# Binding a strand edge on an archaeal dihydroneopterin aldolase/epimerase

An exposed β-strand offers backbone hydrogen bonds, but water can make those too. A binder must pair with the strand while also suiting the oily and charged side chains around it. That is the problem posed by this archaeal dihydroneopterin aldolase/epimerase domain-containing protein. All structures and outcomes below are model predictions, untested by experiment.

Target sequence: MLNLTTPHLISAISNIGSKEWSTIRLENSIKSIDVGAHDYEKGVEQPVRFDIEVMLNEAKKPKNDDLGEILDYEFLHDAVEKNISSRNSLLETIASNILVEILEPEKVIAVVVCITKLSPEGFDGAFGCTLVRLKPNFLT

Starting binder: DDDDDELFTIVIYSFRFGDGTTYDLVFYYDEKGNLIEIRFDDERFEFENFKVTPNDDAVLAILIALLRKIKDS

A model of the two together, with the target as the first chain:
């Protein structure tokens, strides 16, 4: 588990809702990308890990357009690829853009996007940013 | 104010050090985008006035506070 908050948030969400939920995940997707706000990061690719978890409302059954709402691993992979095709300064920007795209289908009720710099300059470790968004109807 | 544009948002900055120690800096936003709470480790910091959007300067200020707490431990 690469994010201390993701398991706690999903657990809290599960306790609120009594409905059937399903999840899809993209885990441990490592890309070499040019990201970072510091001058020493610009023009230099670094290893960045993506982990995404999406909670789906199974009680909300799409009609007539089920074929256009197939959500799977490729949906998550494509959202990542689209949003890393150009340079960003902040991990939050990448995460926010991915979230907007993943939240678009009505079936999606919660998204967690975790982006981690695996070799950040200046300390022996990793630095991550996790963005969580919940649709308002999830809480009712 | 039931628009999808005003989702509940949580932003978490995680620091993992080589010894396995991890710290989280957590920002909580309400449905209207107001920052309502910041947590670092088990401590929480409340905001009085209340429409602060995290940006580079705000995140940097909180990172500096985080690093000071790490050095004191």
């Amino acid at each position: 588990m690469l994010n201390l908050t993701t398991p706690h948030l999903i657990s809290a969400i599960s306790n609120i809702g009594s409905k059937e939920w399903s999840t899809i995940r993209l885990e441990n997707s490592i890309k070499s990308i040019d990201v970072g706000a510091h001058d020493y990061e610009k023009g230099v690719e670094q290893p960045v890990r993506f982990d995404i978890e999406v909670m789906l409302n199974e009680a909300k059954k799409p009609k007539n357009d089920d074929l256009g709402e197939i959500l799977d691993y490729e949906f998550l992979h494509d959202a990542v690829e689209k949003n890393i095709s150009s340079r960003n300064s902040l991990l939050e920007t990448i995460a926010s853009n991915i979230l907007v795209e993943i939240l678009e289908p009505e079936k999606v009720i919660a998204v967690v996007v975790c982006i981690t710099k695996l070799s950040p300059e200046g300390f022996d470790g990793a630095f991550g940013c996790t963005l969580v968004r919940l649709k308002p109807n999830f809480l009712t | 104010d039931d628009d999808d544009d005003e989702l509940f948002t949580i932003v978490i900055y995680s620091f993992r050090f080589g010894d396995g120690t991890t710290y989280d800096l957590v920002f909580y936003y309400d449905e209207k985008g107001n920052l309502i709470e910041i947590r670092f480790d088990d401590e929480r910091f409340e905001f009085e006035n209340f429409k602060v959007t995290p940006n580079d300067d705000a995140v940097l200020a909180i990172l500096i506070a985080l690093l000071r707490k790490i050095k004191d431990s």

The 73-residue minibinder lays its first strand along target residues D124 to L134. Each variant is built on, and compared with, the working design, meaning the best so far. Mutations are always in the binder, and the residues they touch belong to the target.

## The pairing strand

Binder G18, just past the strand, makes a backbone hydrogen bond with target D124. Will G18Y let the binder engage the target more strongly?

Result: No, about as strongly, by prediction. The variant cannot be placed reliably, so the ring's role is unknown, and it is not kept.

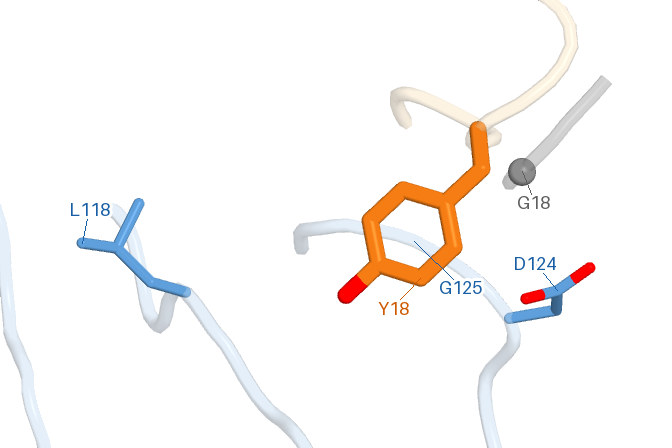
G18Y near target L118, D124 and G125, with the old side chain gray, the new one orange and target residues blue. In every panel, a dashed line is a polar contact in that particular model; the description keeps to bonds found in a majority of the models.

Binder Y13 lies against target E92, F127 and C129 and hydrogen-bonds to E92. Would Y13E be a stronger or a weaker candidate for binding?

Result: Weaker, the model suggests, with no dependable pose. Glutamate probably sacrifices aromatic packing while bringing negative charge toward E92.

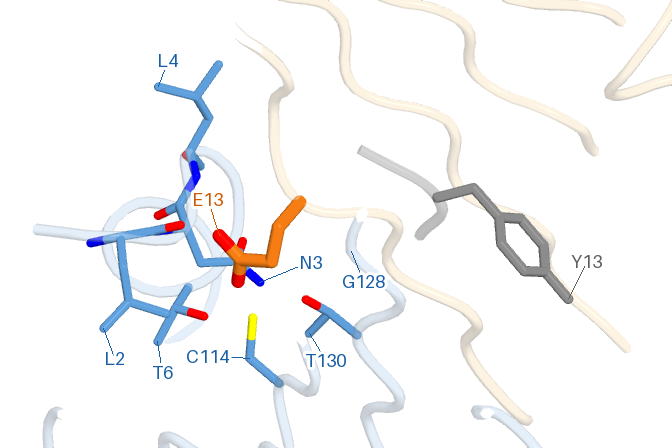
Y13E laid onto the earlier pose, with target residues including T6, C114, G128 and T130.

D4P/Y13D/R16Y changes Y13 along with D4, which has no steady contact, and R16, which pairs with and rests on target A126. Does this variant retain less affinity than the working design?

Result: Yes, it is predicted to retain less, and its placement is uncertain. An acid at position 13 is again a suspect, though the other mutations may contribute.

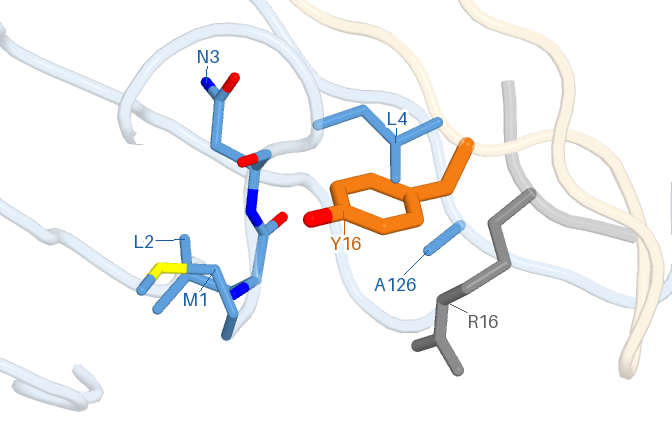
R16Y laid onto the earlier pose, near target M1 to L4 and A126.

## The helix and its neighbours

L60, in the binder's helix, makes no steady target contact. Will L60F let the binder engage more strongly?

Result: Yes, far more strongly in the model. F60 nestles against target P120, F123 and F127, probably because its larger, flat ring reaches a hydrophobic patch that leucine misses. Binder D56 also gains a hydrogen bond to target L91's backbone, and binder I10 meets target H8. L60F enters the working design.

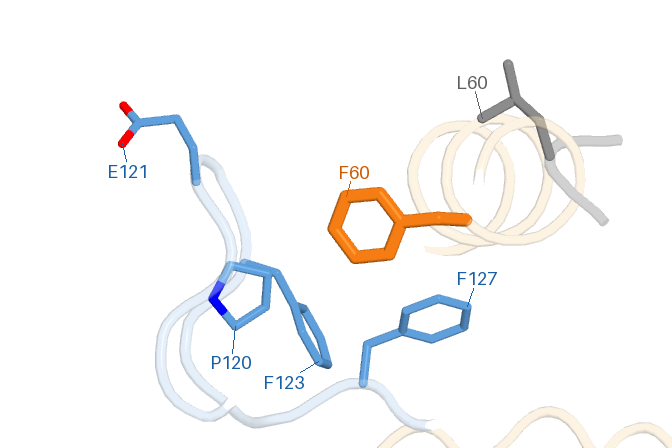
L60F near target P120, E121, F123 and F127, with the old binder laid onto the new pose.

Binder S14 and R16 pair with target G128 and A126, with R16 near the like-charged target R49. Binder N55 rests on target L90. Would S14T/R16I/N55D be a stronger or a weaker candidate?

Result: Much weaker, by prediction. T14 and I16 keep their pairing, but D55 only grazes A37 and L90. Binder D56 trades its L90 packing and L91 hydrogen bond for a salt bridge with target K117, and binder F8 unpairs from target L134. The helix seems displaced, though no single mutation can be blamed.

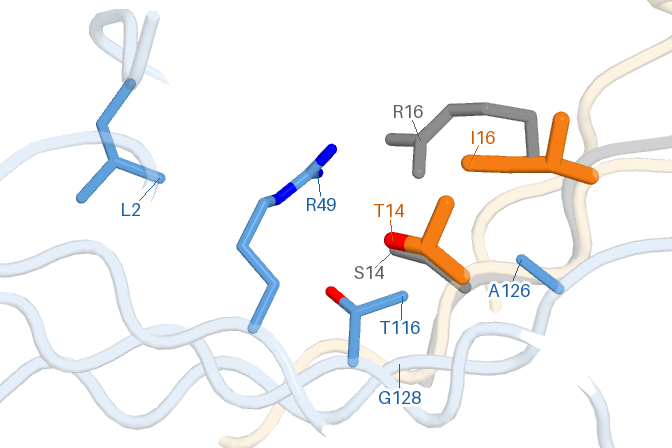
S14T and R16I among target L2, R49, T116, A126 and G128.

Binder D57 touches target A37 and hydrogen-bonds to H38. Does D57A retain less affinity?

Result: Yes, far less is predicted, and no reliable pose emerges. Alanine cannot accept a side-chain hydrogen bond, so a polar anchor is probably lost.

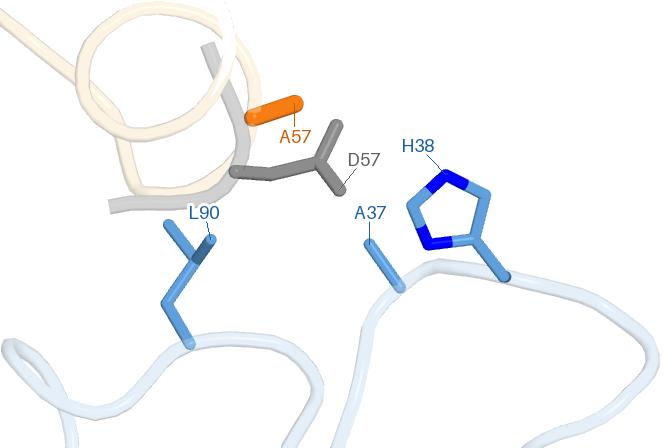
D57A laid onto the earlier pose, beside target A37, H38 and L90.

Binder T9 hydrogen-bonds to target R133, and G18 pairs with target D124. Binder D56 contacts target L90, L91, E92 and F127, hydrogen-bonding to L91 and E92 while sitting near E92's negative charge. Will T9E/G18K/D56S let the binder engage more strongly?

Result: Yes, more strongly, the model predicts. E9 forms a salt bridge with R133, and K18 forms one with D124. S56 keeps the hydrogen bonds involving backbone and adds a side-chain bond to E92, without the repulsion. Better charge matching is a plausible cause, but the credit cannot be divided. All three mutations carry forward.

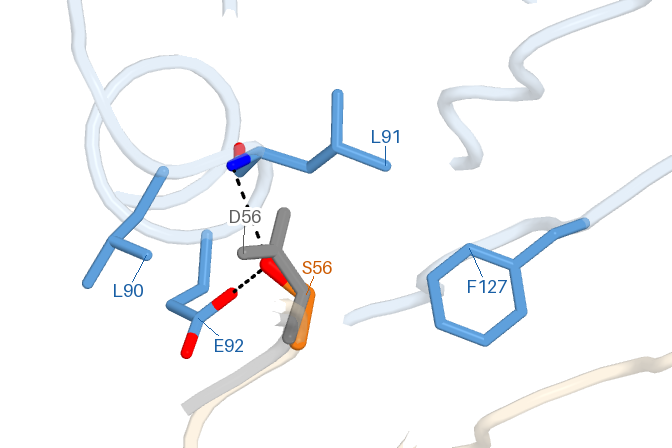
D56S beside target L90, L91, E92 and F127.

In this working design, binder D57 rests on target A37. Would D57N be a stronger or a weaker candidate?

Result: Weaker, by prediction. N57 still touches A37, so the contacts explain little. Because asparagine has nearly aspartate's shape, the charge may matter, perhaps near H38 or in stabilising the start of the binder's helix.

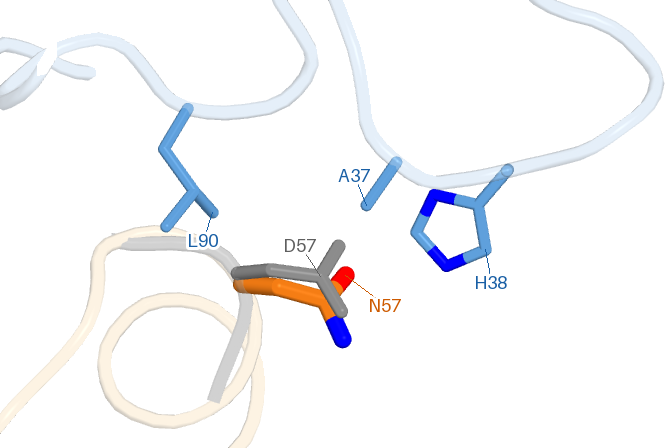
D57N near target A37, H38 and L90.

## The tail and the helix start

D5, in the binder's acidic tail, has no steady partner. Does D5L retain less affinity?

Result: No, its predicted affinity is about the same. Leucine finds no partner either, and binder L7 slips off target L134 at little apparent cost. D5 stays.

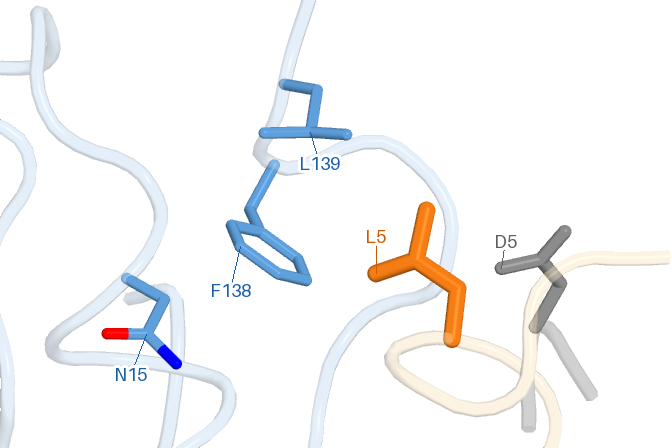
D5L with target N15, F138 and L139.

Binder S56 hydrogen-bonds to target L91 and E92 and touches F127. Will S56V let the binder engage more strongly?

Result: No, far less strongly in the model. Valine still touches F127, but the hydrogen bonds vanish. Binder D57 leaves target A37, and binder F60 leaves target P120 and F127. A small polar group here probably seats the whole helix.

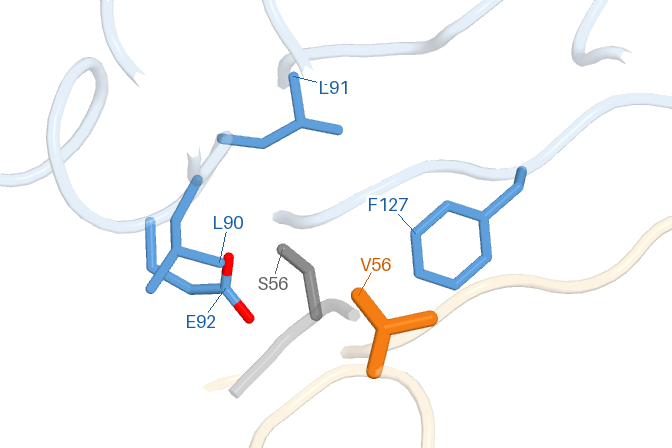
S56V beside target L90, L91, E92 and F127.

## The sheet and its loops

Binder I12 pairs with and lies against target T130, while V26 and P54 just brush target H8 and E92, respectively. Would I12Y/V26A/P54Q be a stronger or a weaker candidate?

Result: Much weaker, the model suggests. Y12 keeps the T130 contacts, A26 loses touch, and Q54 grazes L90. Binder K18 and S56 lose their hydrogen bonds to the backbones of target D124 and L91. The disturbance seems to spread, but its source is unresolved.

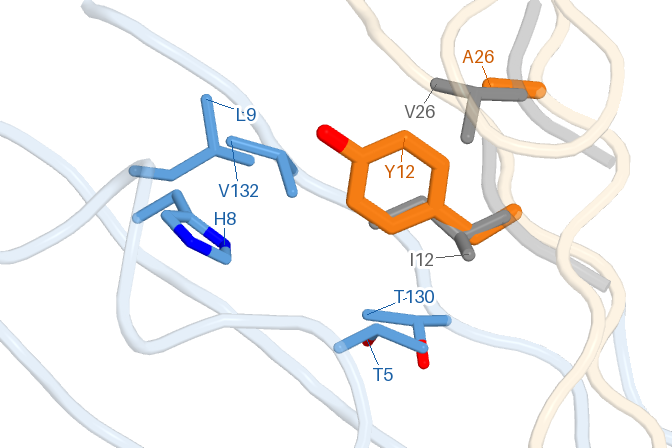
I12Y and V26A near target T5, H8, L9, T130 and V132.

E31, in a binder loop, leans on target P136. Does E31D retain less affinity?

Result: No, it is predicted to retain about the same. The shorter aspartate loses the contact, which therefore seems dispensable. E31 stays.

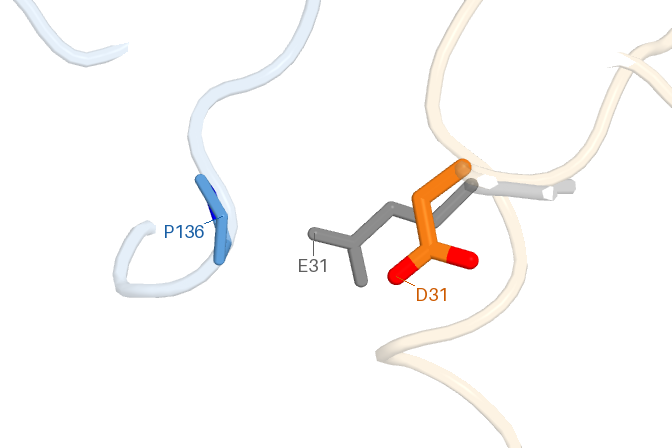
E31D beside target P136.

Binder D5 remains free of steady contacts. Will D5H let the binder engage more strongly?

Result: No, about as strongly, by prediction, and it is not adopted. Like leucine, histidine finds no partner, suggesting that this position stays in solvent.

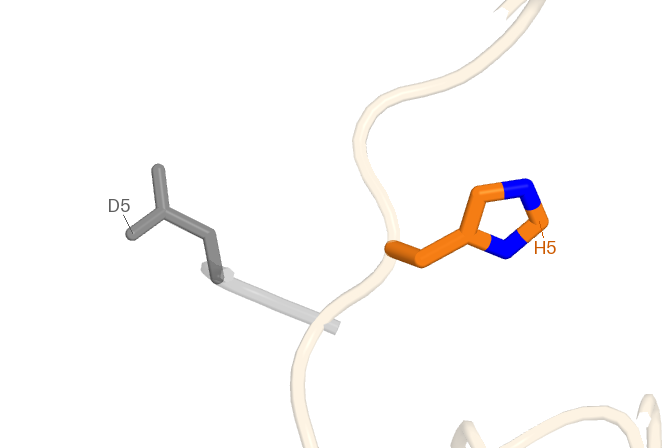
D5H, with the old binder laid onto the new pose and no target residue close enough to draw.

Binder P54, in the loop before the helix, only skims target E92. Would P54A be a stronger or a weaker candidate?

Result: Weaker, the model suggests. A54 skims E92 too, while binder D57 now touches target H38 and nears the like-charged target E41. Proline's rigid ring may help position the helix.

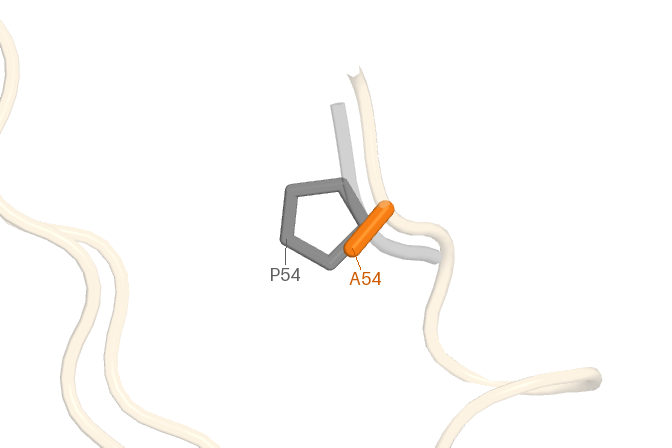
P54A, with no target residue close enough to draw.

## Where helix and strand meet the target

V59, in the binder's helix, has no steady target contact. Does V59I retain less affinity?

Result: No, predicted affinity is about the same. I59 just reaches target F127, and binder V26 settles on target H8, apparently too little to matter. V59 stays.

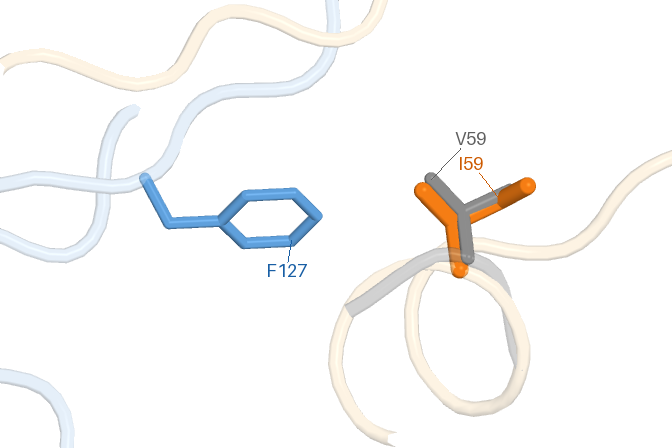
V59I beside target F127.

Binder R16 pairs with target A126, S56 hydrogen-bonds to target L91 and E92, and D57 rests on target A37. Will R16I/S56H/D57A let the binder engage more strongly?

Result: No, less strongly in the model, and the pose shifts. I16 adds packing on A126, but H56 and A57 hold no steady contacts. Binder F60 leaves target P120 and F123, and binder K18 unpairs from target D124. Losing the helix's polar anchors is a likely cause, though this variant cannot isolate it.

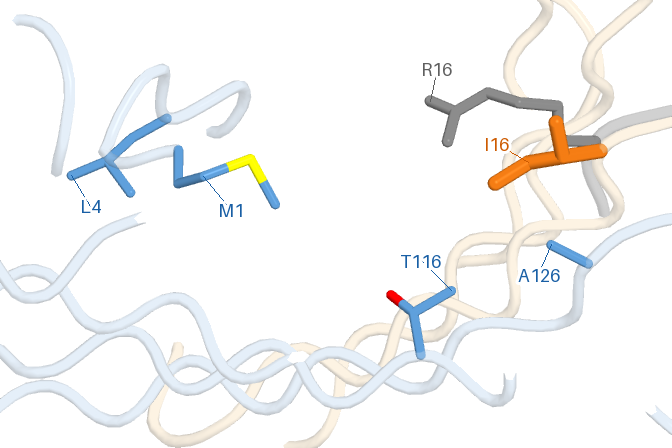
R16I near target M1, L4, T116 and A126.

Binder E9 forms a salt bridge with target R133, I12 pairs with target T130, and D57 touches target A37. Would E9D/I12H/D57H be a stronger or a weaker candidate?

Result: Much weaker, by prediction. D9 keeps the salt bridge and adds hydrogen bonds to V132 and L134, while H12 keeps T130 and reaches L4. However, H57 has no steady partner, and binder S56 loses target F127 and its hydrogen bond to L91. Extra strand contacts apparently cannot offset a loosened helix, although the mutations' separate effects are unknown.

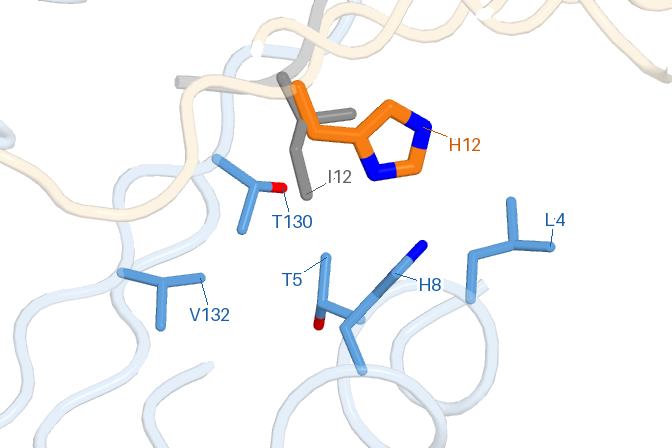
I12H among target L4, T5, H8, T130 and V132.

Further along the helix, binder I64 lies against target F123. Does I64K retain less affinity?

Result: No, it is predicted to hold more, and I64K joins the working design. K64 only brushes E121, G122 and F123. Binder K18 loses its salt bridge with target D124, and binder R68 its hydrogen bond to target G122. These contacts do not explain the gain. Lysine may suit a partly exposed spot near acidic E121.

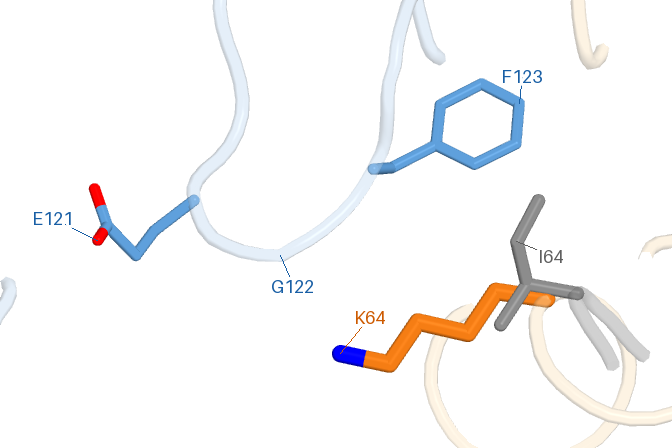
I64K near target E121, G122 and F123.

Binder P54 still makes only glancing contact with target E92. Will P54V let the binder engage more strongly?

Result: No, less strongly in the model. V54 grazes E92 as well. Binder Y13 and K18 regain polar contacts with target E92 and D124, but binder S56 loses its hydrogen bond to target L91. As with alanine, the loop may need proline's constraint.

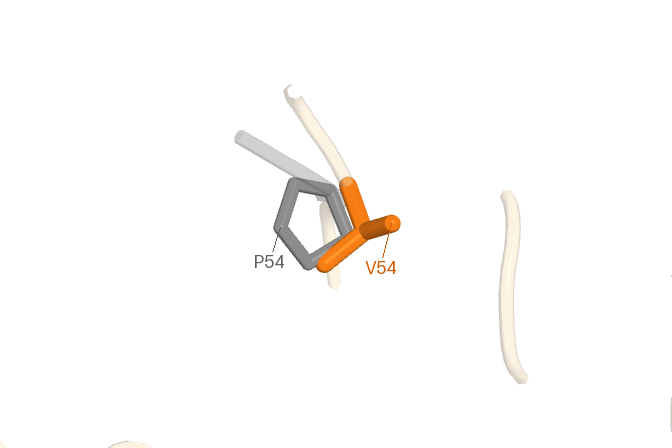
P54V, with no target residue close enough to draw.

## What the target asks of a binder

The best design carries T9E/G18K/D56S/L60F/I64K. Its predicted binding is far better than the starting binder's, and its interface is modelled with confidence.

Final binder: DDDDDELFEIVIYSFRFKDGTTYDLVFYYDEKGNLIEIRFDDERFEFENFKVTPNSDAVFAILKALLRKIKDS

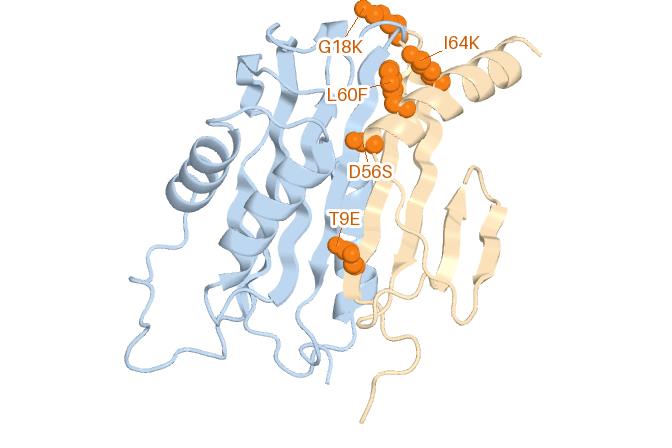
The final complex, with the target pale blue, the binder pale orange and side chains that differ from the start as orange spheres.

The predictions favor a binder whose residues 8 to 18 pair with the target's edge from L134 to D124. Aromatic binder residues Y13, F15, F17 and especially F60 cover the patch around target P120, F123 and F127. Binder E9 complements target R133 and binder K18 lies against target D124, although neither mutation was tested alone.

At the helix start, the predictions favor proline at binder position 54, a small hydrogen-bonding serine at 56 facing target L91 and E92, and aspartate at 57 facing target A37 and H38. Lysine is preferred to isoleucine at 64, while positions 5, 31 and 59 tolerate the changes tried. The mutations to avoid are those that put an acid at 13, put a bulkier or nonpolar side chain at 56, or remove P54 or D57.